User: What is this target, and where does the starting antibody Fv sit on it?

Target: MLADGTYDAIVVDAADSEGTAVRLELTIVAGPHKGDVVAVRAEHLTMTAVETLGLPARLVVIDQRPEVVLEP

Starting design: VH: QVQLVQSGAEVKKPGASVKVSCKASGYNFTDYFMHWVRQAPGQGLEWVGWIRHDGSTTFYAQKFRGRVTMTRDTSISTAYMELSRLRSDDTAVYYCARFPEDDYNKDVEGAPWGRGTLVTVSS VL: QAVLTQPPSVSGAPGQRVTISCTGSSSNIGGGYDVHWYQQLPGTAPKLLIYENNKRPSGVPDRFSGSKSGTSASLAITGLQAEDEADYYCQSEDGYSGNDVFGGGTQLTVL

A model of the two together, with the target as the first chain:
């Protein structure tokens, strides 16, 4: 379980989901959780799942709820 | 004593694959990531990727994704790096190493590097 | 261009002090990622010289020291000796790429 905070991550897998949502798998790339893979749902993306692969991201955890910010 | 012992030099033709081994001794193999770094002749160090201490995850530098695979066999404390579709600019010494960034027990005093494996790719 | 920038070469006379800079960015050194330094003697594998910015492994003499400020790091060598002639690399993590990154290396010559 990830503590609240911000984690540097990279998109390593992605699949389109319902509507404009994309299910992303992120690998955390630094710190004590390095190598953990976290699945998040990203909504309102204007890019396809394939286009997200390899993009840098920040994983923001607030109240144990992870959210993703892509940083293309 | 802490050691990383690598397989011997290899000569390959373009388009082939190579698999380099790295046998660890003197420490608990499953407590640490293993990194791979290469150095072309006369050039600097270039990071290739890592495999996590439990083998569950790998991460590779972008330029190697799709051509490199890192694996390990814990029963013989050995890590492997396989590089496929070789080309002449893959000629380099390939090192396995433990990095201090992954040592949560602060046992960096023995953060070893292997002695390197020369891979030569030529027609 | 290396992600971390080092001078290609530095030189000094025996007994002198030299420094080697390592300049990164906000995605690595400036983002709070530690800097490590390696010494590579000719024909050998790199050896850890400094870790976590300023710590020395056992067996590394105290005339080697490191520091970090802002987006940059520095390795200092005092009391320069002939056996210090080697290549030196800084290394850090880069949160943007997810890679570990090395500087381009610095060749130290002892005159």
């Amino acid at each position: 379980m990830l503590a609240d905070g911000t984690y540097d991550a990279i998109v390593v897998d992605a699949a389109d989901s319902e509507g404009t949502a994309v299910r992303l798998e992120l690998t955390i790339v630094a710190g004590p959780h390095k190598g953990d893979v976290v699945a998040v749902r990203a909504e309102h993306l204007t890019m396809t799942a394939v286009e997200t692969l390899g993009l840098p991201a920040r994983l923001v955890v607030i109240d144990q709820r992870p959210e993703v910010v892509l940083e293309p | 004593q802490v050691q990383l012992v690598q397989s011997g030099a290899e000569v390959k033709k373009p388009g082939a694959s190579v698999k380099v081994s790295c046998k660890a001794s003197g420490y608990n193999f499953t407590d640490y990531f293993m990194h791979w770094v290469r150095q072309a002749p006369g050039q600097g160090l270039e990071w290739v990727g890592w495999i996590r201490h439990d083998g569950s995850t790998t991460f590779y530098a972008q330029k190697f994704r799709g051509r490199v695979t890192m694996t390990r066999d814990t029963s013989i404390s050995t890590a492997y790096m396989e590089l496929s579709r070789l080309r002449s600019d893959d000629t380099a010494v390939y090192y396995c190493a433990r990095f201090p960034e992954d040592d949560y027990n602060k046992d960096v005093e023995g953060a070893p590097w292997g002695r390197g494996t020369l891979v030569t790719v030529s027609s | 261009q290396a992600v971390l920038t080092q001078p290609p070469s530095v030189s000094g006379a025996p007994g002198q002090r030299v420094t080697i800079s390592c300049t990164g960015s906000s995605s690595n050194i400036g983002g709070g990622y530690d800097v490590h330094w390696y010494q590579q003697l000719p024909g050998t594998a790199p050896k850890l010289l400094i870790y976590e910015n300023n710590k020395r492994p056992s067996g590394v003499p105290d005339r080697f020291s490191g520091s970090k400020s802002g987006t940059s790091a520095s390795l200092a060598i005092t009391g320069l000796q002939a056996e210090d002639e080697a290549d030196y690399y800084c290394q850090s993590e880069d949160g943007y790429s997810g890679n570990d990154v090395f500087g381009g290396g610095t060749q130290l010559t002892v005159l």

Reply: The target is RimM, a 16S rRNA processing protein from Actinomycetota, possibly just one domain of it. The Fv covers a hydrophobic patch around target I10 and V29, the stretch from A30 through K34 to D36, and nearby D8 and P56.

All structures and affinity changes here are predictions, not measurements. Binder residues carry a VH or VL label, and unlabelled ones are the target's. Numbering runs sequentially along each chain.

User: Round 1 is VL S97T, at a serine that only grazes target I10. What happens?

Reply: Predicted affinity holds steady. Threonine also just grazes I10, so its extra methyl seems to add little. The starting design remains the parent, the best so far on which each round builds.

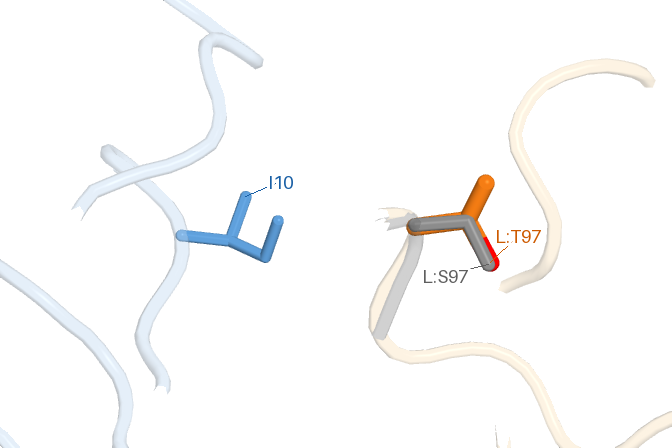
VL S97T beside target I10, with the old side chain gray, the new one orange and the target blue. These views use one predicted model apiece and draw its polar contacts as dashes; the text goes by what most predictions agree on, which may be fewer bonds.

User: Round 2 pairs VH T57S with VL Y96R. The threonine touches G35 and hydrogen-bonds to its backbone, while the tyrosine rests on P56.

Reply: The pair is expected to enhance affinity, and both edits enter the parent. Serine keeps the G35 contacts. Arginine still lies against P56 and adds hydrogen bonds to the backbone of E71 and P72. Elsewhere, VH W50 and VH F59 reach T27, while VH Y104 loses its G31 hydrogen bond and P32 contact. Arginine's long reach and hydrogen-bond donors plausibly help, but neither edit is tested alone.

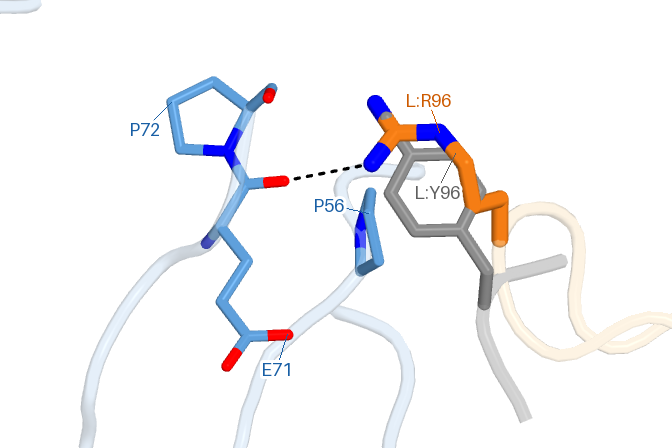
VL Y96R with target P56, E71 and P72.

User: What about VH R52K in round 3? That arginine touches G35 and forms a salt bridge with D36.

Reply: Predicted affinity rises, making this the new parent. Lysine keeps both interactions, and VH Y104 regains P32. The slimmer charged tip may fit better, though such similar contacts don't really explain the gain.

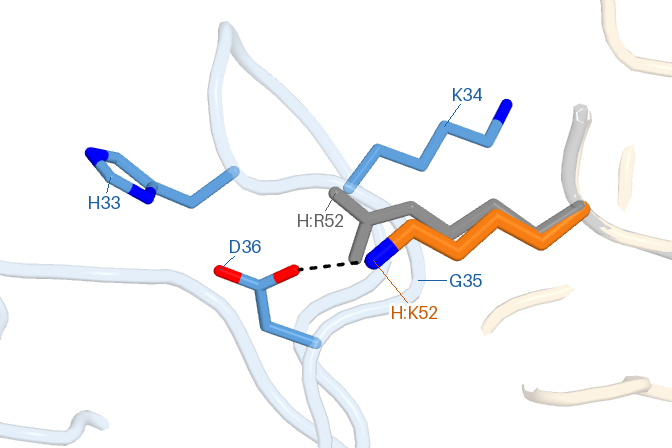
VH R52K with target H33, K34, G35 and D36.

User: Round 4 combines VH W50Y and VL Y33F. The tryptophan covers T27, K34 and G35; the tyrosine touches A30 and hydrogen-bonds to D8.

Reply: Predicted affinity falls, so the parent stays. VH Y50 keeps K34 and G35, even hydrogen-bonding to the G35 backbone, but loses T27. VL F33 retains A30 but lacks the hydroxyl for D8, and VH F59 slips off V29. Either the smaller ring at VH 50 or the missing D8 bond could be responsible.

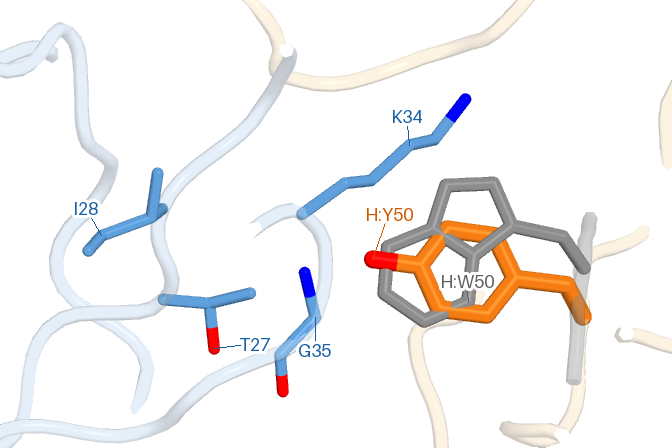
VH W50Y with target T27, I28, K34 and G35.

User: Round 5 brings VH F33W and VL R96Y. The phenylalanine lies against K34, and the arginine contacts P56, E71 and P72.

Reply: These are expected to reduce affinity sharply, and neither is kept. Tryptophan touches K34 and G35, while tyrosine retains only P56. VL Y33 and VL E93 gain contacts around A30 and G31, but VH K52 loses its D36 salt bridge, VH S57 its G35 hydrogen bond and VH F59 its T27 contact. The bulkier ring may displace these neighbours, compounding the loss of arginine's hydrogen bonds.

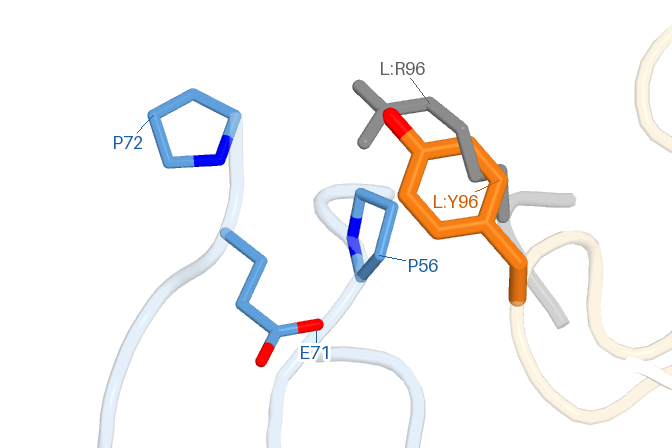
VL R96Y with target P56, E71 and P72.

User: In round 6, the edits are VH F33V and VH Y104F. The old rings touch K34 and P32, respectively.

Reply: Predicted affinity falls steeply, leaving the parent in place. Valine still touches K34, but VH F104 has no lasting target contact. New contacts from VH S57 to G35 and VL E93 to A30 don't compensate. Valine may support K34's long side chain less well than a ring does, though the two edits aren't separated.

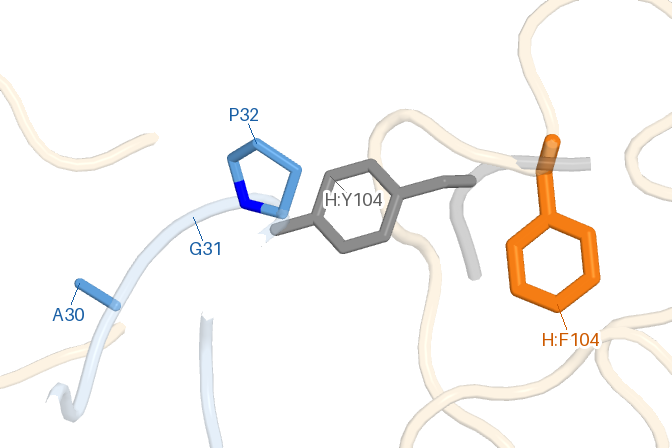
VH Y104F with target A30, G31 and P32.

User: Round 7 tries VH F33N with VL S97F, replacing the ring against K34 and the serine skimming I10.

Reply: A large fall in affinity is predicted, and both edits are dropped. No reliable bound arrangement emerges, so there are no new contacts to read. Polar asparagine might poorly replace the ring, or the new phenylalanine might crowd I10. All three replacements of VH F33 accompany large predicted losses, although each comes with a second edit.

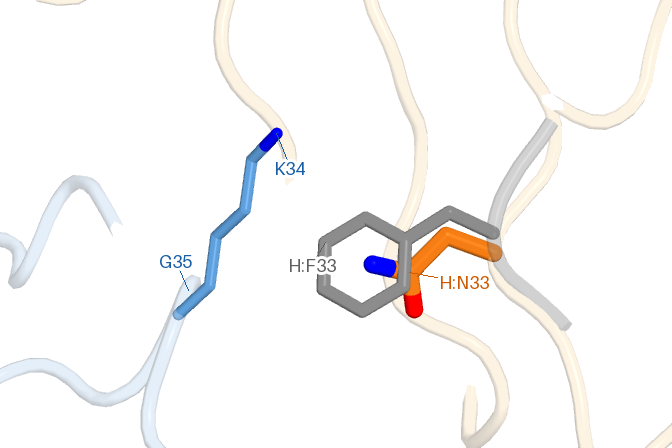
VH F33N with target K34 and G35.

User: Round 8 is VH F59L alone. This phenylalanine spans I10, V12, T27 and V29.

Reply: The edit is expected to reduce affinity and isn't kept. Leucine only brushes I10, V12 and V29. Being hydrophobic is apparently not enough: the patch seems to need the reach and flat face of a ring.

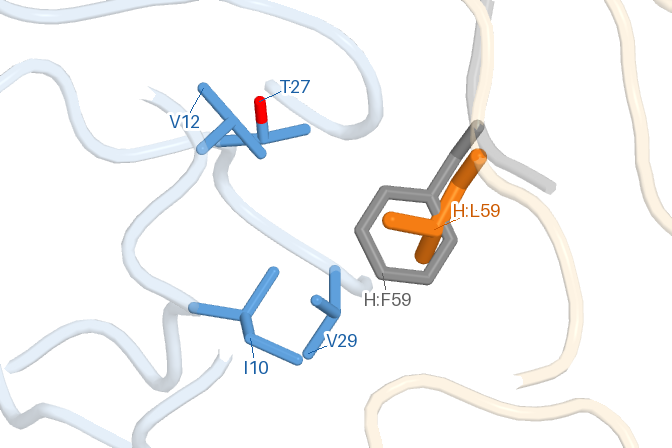
VH F59L with target I10, V12, T27 and V29.

User: How about VH K52S with VH S57I in round 9? Lysine touches G35 and pairs with D36, and serine hydrogen-bonds to the G35 backbone.

Reply: Predicted affinity falls far below that of the parent, which stays. The complex can't be modelled with confidence. Losing the charge opposite D36 and putting a branched hydrophobic group beside G35 are both plausible causes.

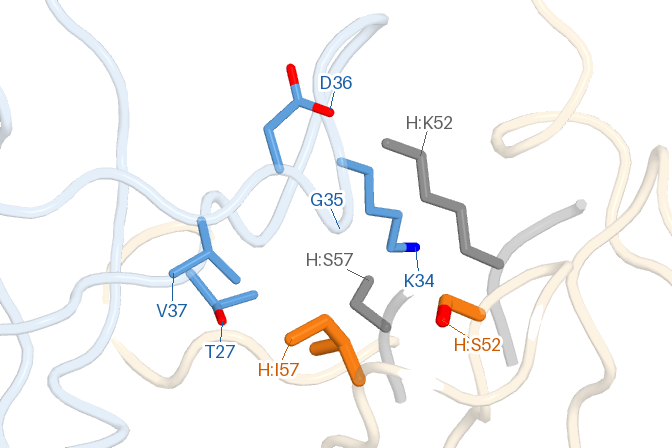
VH K52S and VH S57I with target T27, K34, G35, D36 and V37.

User: Round 10 repeats VL S97T on the current parent, where the serine still skims I10.

Reply: Affinity is expected to stay about level, so serine remains. Threonine makes the same marginal contact, suggesting that either small polar residue serves.

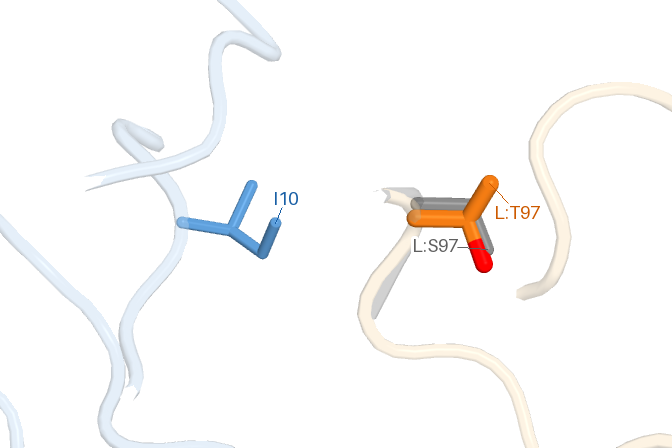
VL S97T beside target I10.

User: Round 11 combines VH D102G and VH Y104R. The aspartate lies against K34 in a salt bridge, and the tyrosine touches P32.

Reply: Predicted affinity hardly moves, and the parent is unchanged. Glycine just brushes G31, arginine finds no stable partner, and VL E93 gains contact with A30. The lost salt bridge may be dispensable because other acidic binder residues surround K34.

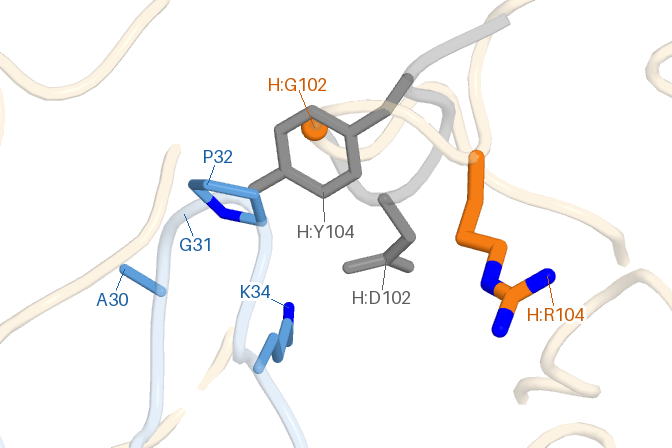
VH D102G and VH Y104R with target A30, G31, P32 and K34.

User: Round 12 makes VL G98L and VL D100I. The glycine lightly touches I10 and V29, while the aspartate forms a salt bridge with K34.

Reply: Together they are expected to reduce affinity greatly, and neither carries forward. The Fv's placement is too uncertain to assign contacts. Leucine may not fit where glycine sits, or this particular partner for K34 may matter more than the others.

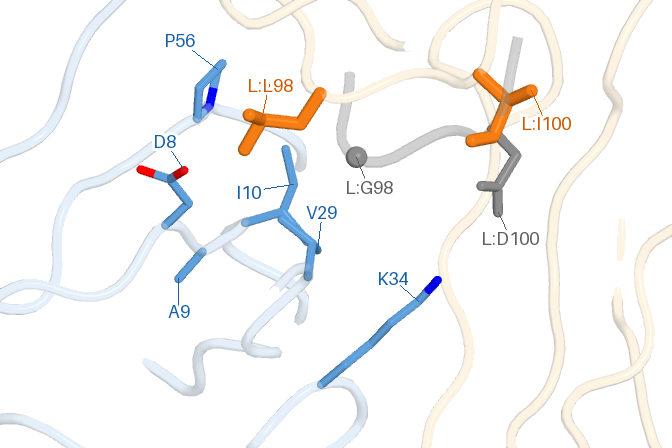
VL G98L and VL D100I with target D8, I10, V29, K34 and P56.

User: Round 13 changes only the tyrosine against P32, with VH Y104L.

Reply: Predicted affinity is essentially unchanged, so the parent stands. Leucine makes no persistent contact, which suggests that touching P32 contributes little. That also points toward VH F33V as the likelier cause of the loss in round 6.

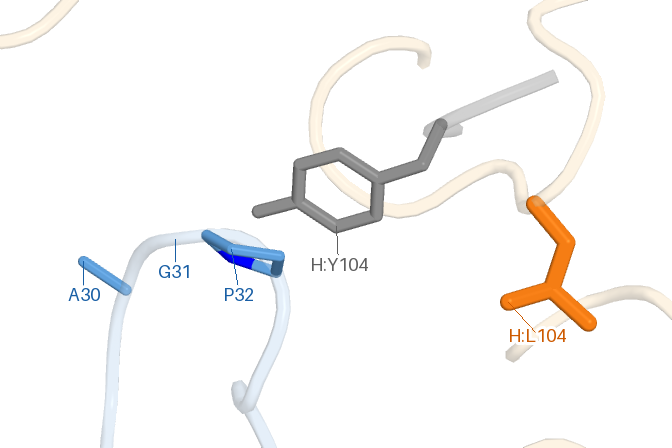
VH Y104L with target A30, G31 and P32.

User: Round 14 pairs VH Y104E with VL E93L. The tyrosine touches P32, and the VL glutamate forms a salt bridge with K34.

Reply: Predicted affinity rises, and both edits join the parent. VH E104 has no stable contact, whereas VL L93 settles against V29 and A30. VH D102 now touches G31, and VL Y33 rests against D8. K34 loses its salt bridges to VL E93, VH E101 and VH D102, but keeps the one to VL D100.

Leucine is the likelier contributor, though it isn't tested alone. Burying charges costs favorable interactions with water, so trading a surplus acid for hydrophobic contact may pay off.

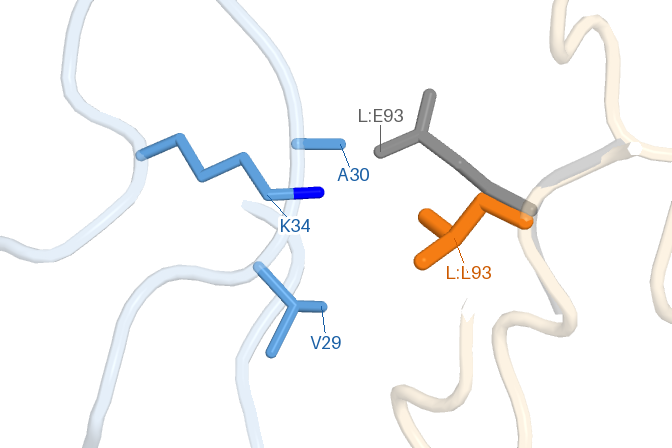
VL E93L with target V29, A30 and K34.

User: What does VH F59Y do in round 15? The phenylalanine still covers I10, V12, T27 and V29.

Reply: It leaves predicted affinity about the same and isn't adopted. Tyrosine holds I10 and V12 but loses T27 and V29. Set beside the leucine result, this suggests that a ring seated on I10 and V12 is what counts.

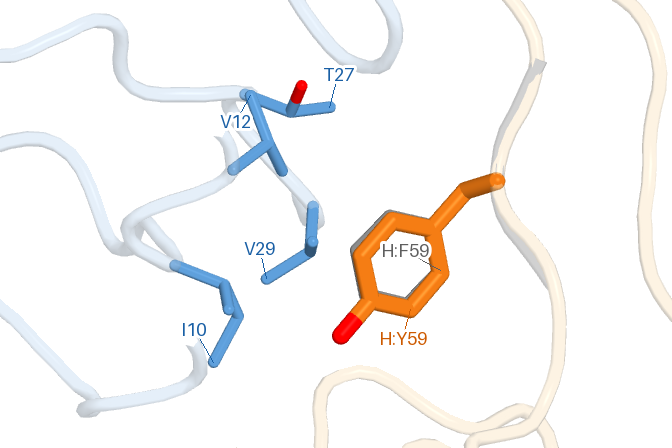
VH F59Y with target I10, V12, T27 and V29.

User: Round 16 is VH D102E with VL G95V. The aspartate touches G31, and the glycine grazes I10 and P56.

Reply: No clear change in affinity is predicted, so the parent stays. Glutamate only skims G31, while valine meets D8. Meanwhile, VL Y33 no longer rests against D8 or A30, and VL L93 loses V29. The gains and losses may simply cancel.

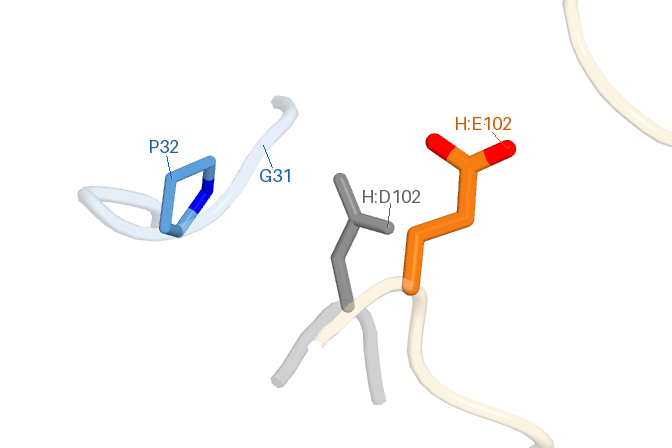
VH D102E with target G31 and P32.

User: Which design comes out best overall?

Reply: The round 14 design does, with predicted affinity far above the start. It carries VH R52K, VH T57S, VH Y104E, VL E93L and VL Y96R.

Final design: VH: QVQLVQSGAEVKKPGASVKVSCKASGYNFTDYFMHWVRQAPGQGLEWVGWIKHDGSSTFYAQKFRGRVTMTRDTSISTAYMELSRLRSDDTAVYYCARFPEDDENKDVEGAPWGRGTLVTVSS VL: QAVLTQPPSVSGAPGQRVTISCTGSSSNIGGGYDVHWYQQLPGTAPKLLIYENNKRPSGVPDRFSGSKSGTSASLAITGLQAEDEADYYCQSLDGRSGNDVFGGGTQLTVL

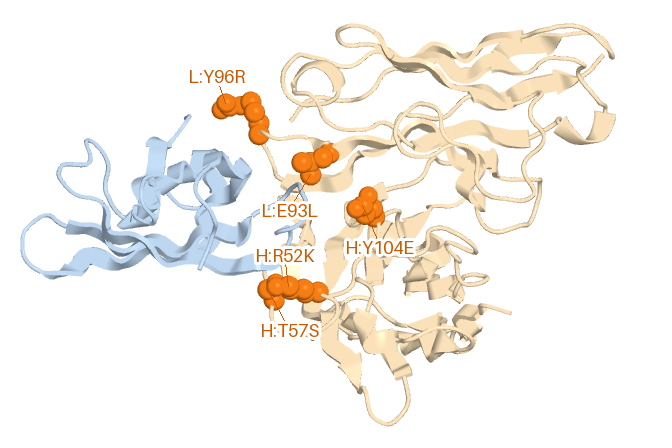
The whole final complex, with the target pale blue, the binder pale orange and side chains that differ from the start as orange spheres.

User: So what does this target want from a binder?

Reply: The predictions favor aromatic rings, VH F33 and VH W50, against target K34 and G35, with VL D100 answering K34's charge. Beside them, they favor lysine at VH 52 for D36 and a small polar residue at VH 57 for the G35 backbone. The hydrophobic patch suits phenylalanine or tyrosine at VH 59, with leucine at VL 93 for V29 and A30. VL Y33 supplies a hydroxyl for D8, and VL R96 reaches the backbone of E71 and P72. VH 102 and VH 104 appear tolerant, and extra salt bridges to K34 seem unnecessary.

The predictions argue against leucine at VH 59. Less certainly, because those edits come in pairs, they also disfavor replacing VH F33, shrinking VH W50, removing the polar or charged groups at VH 52, VL 33, VL 96 or VL 100, and adding large hydrophobic side chains at VH 57, VL 97 or VL 98.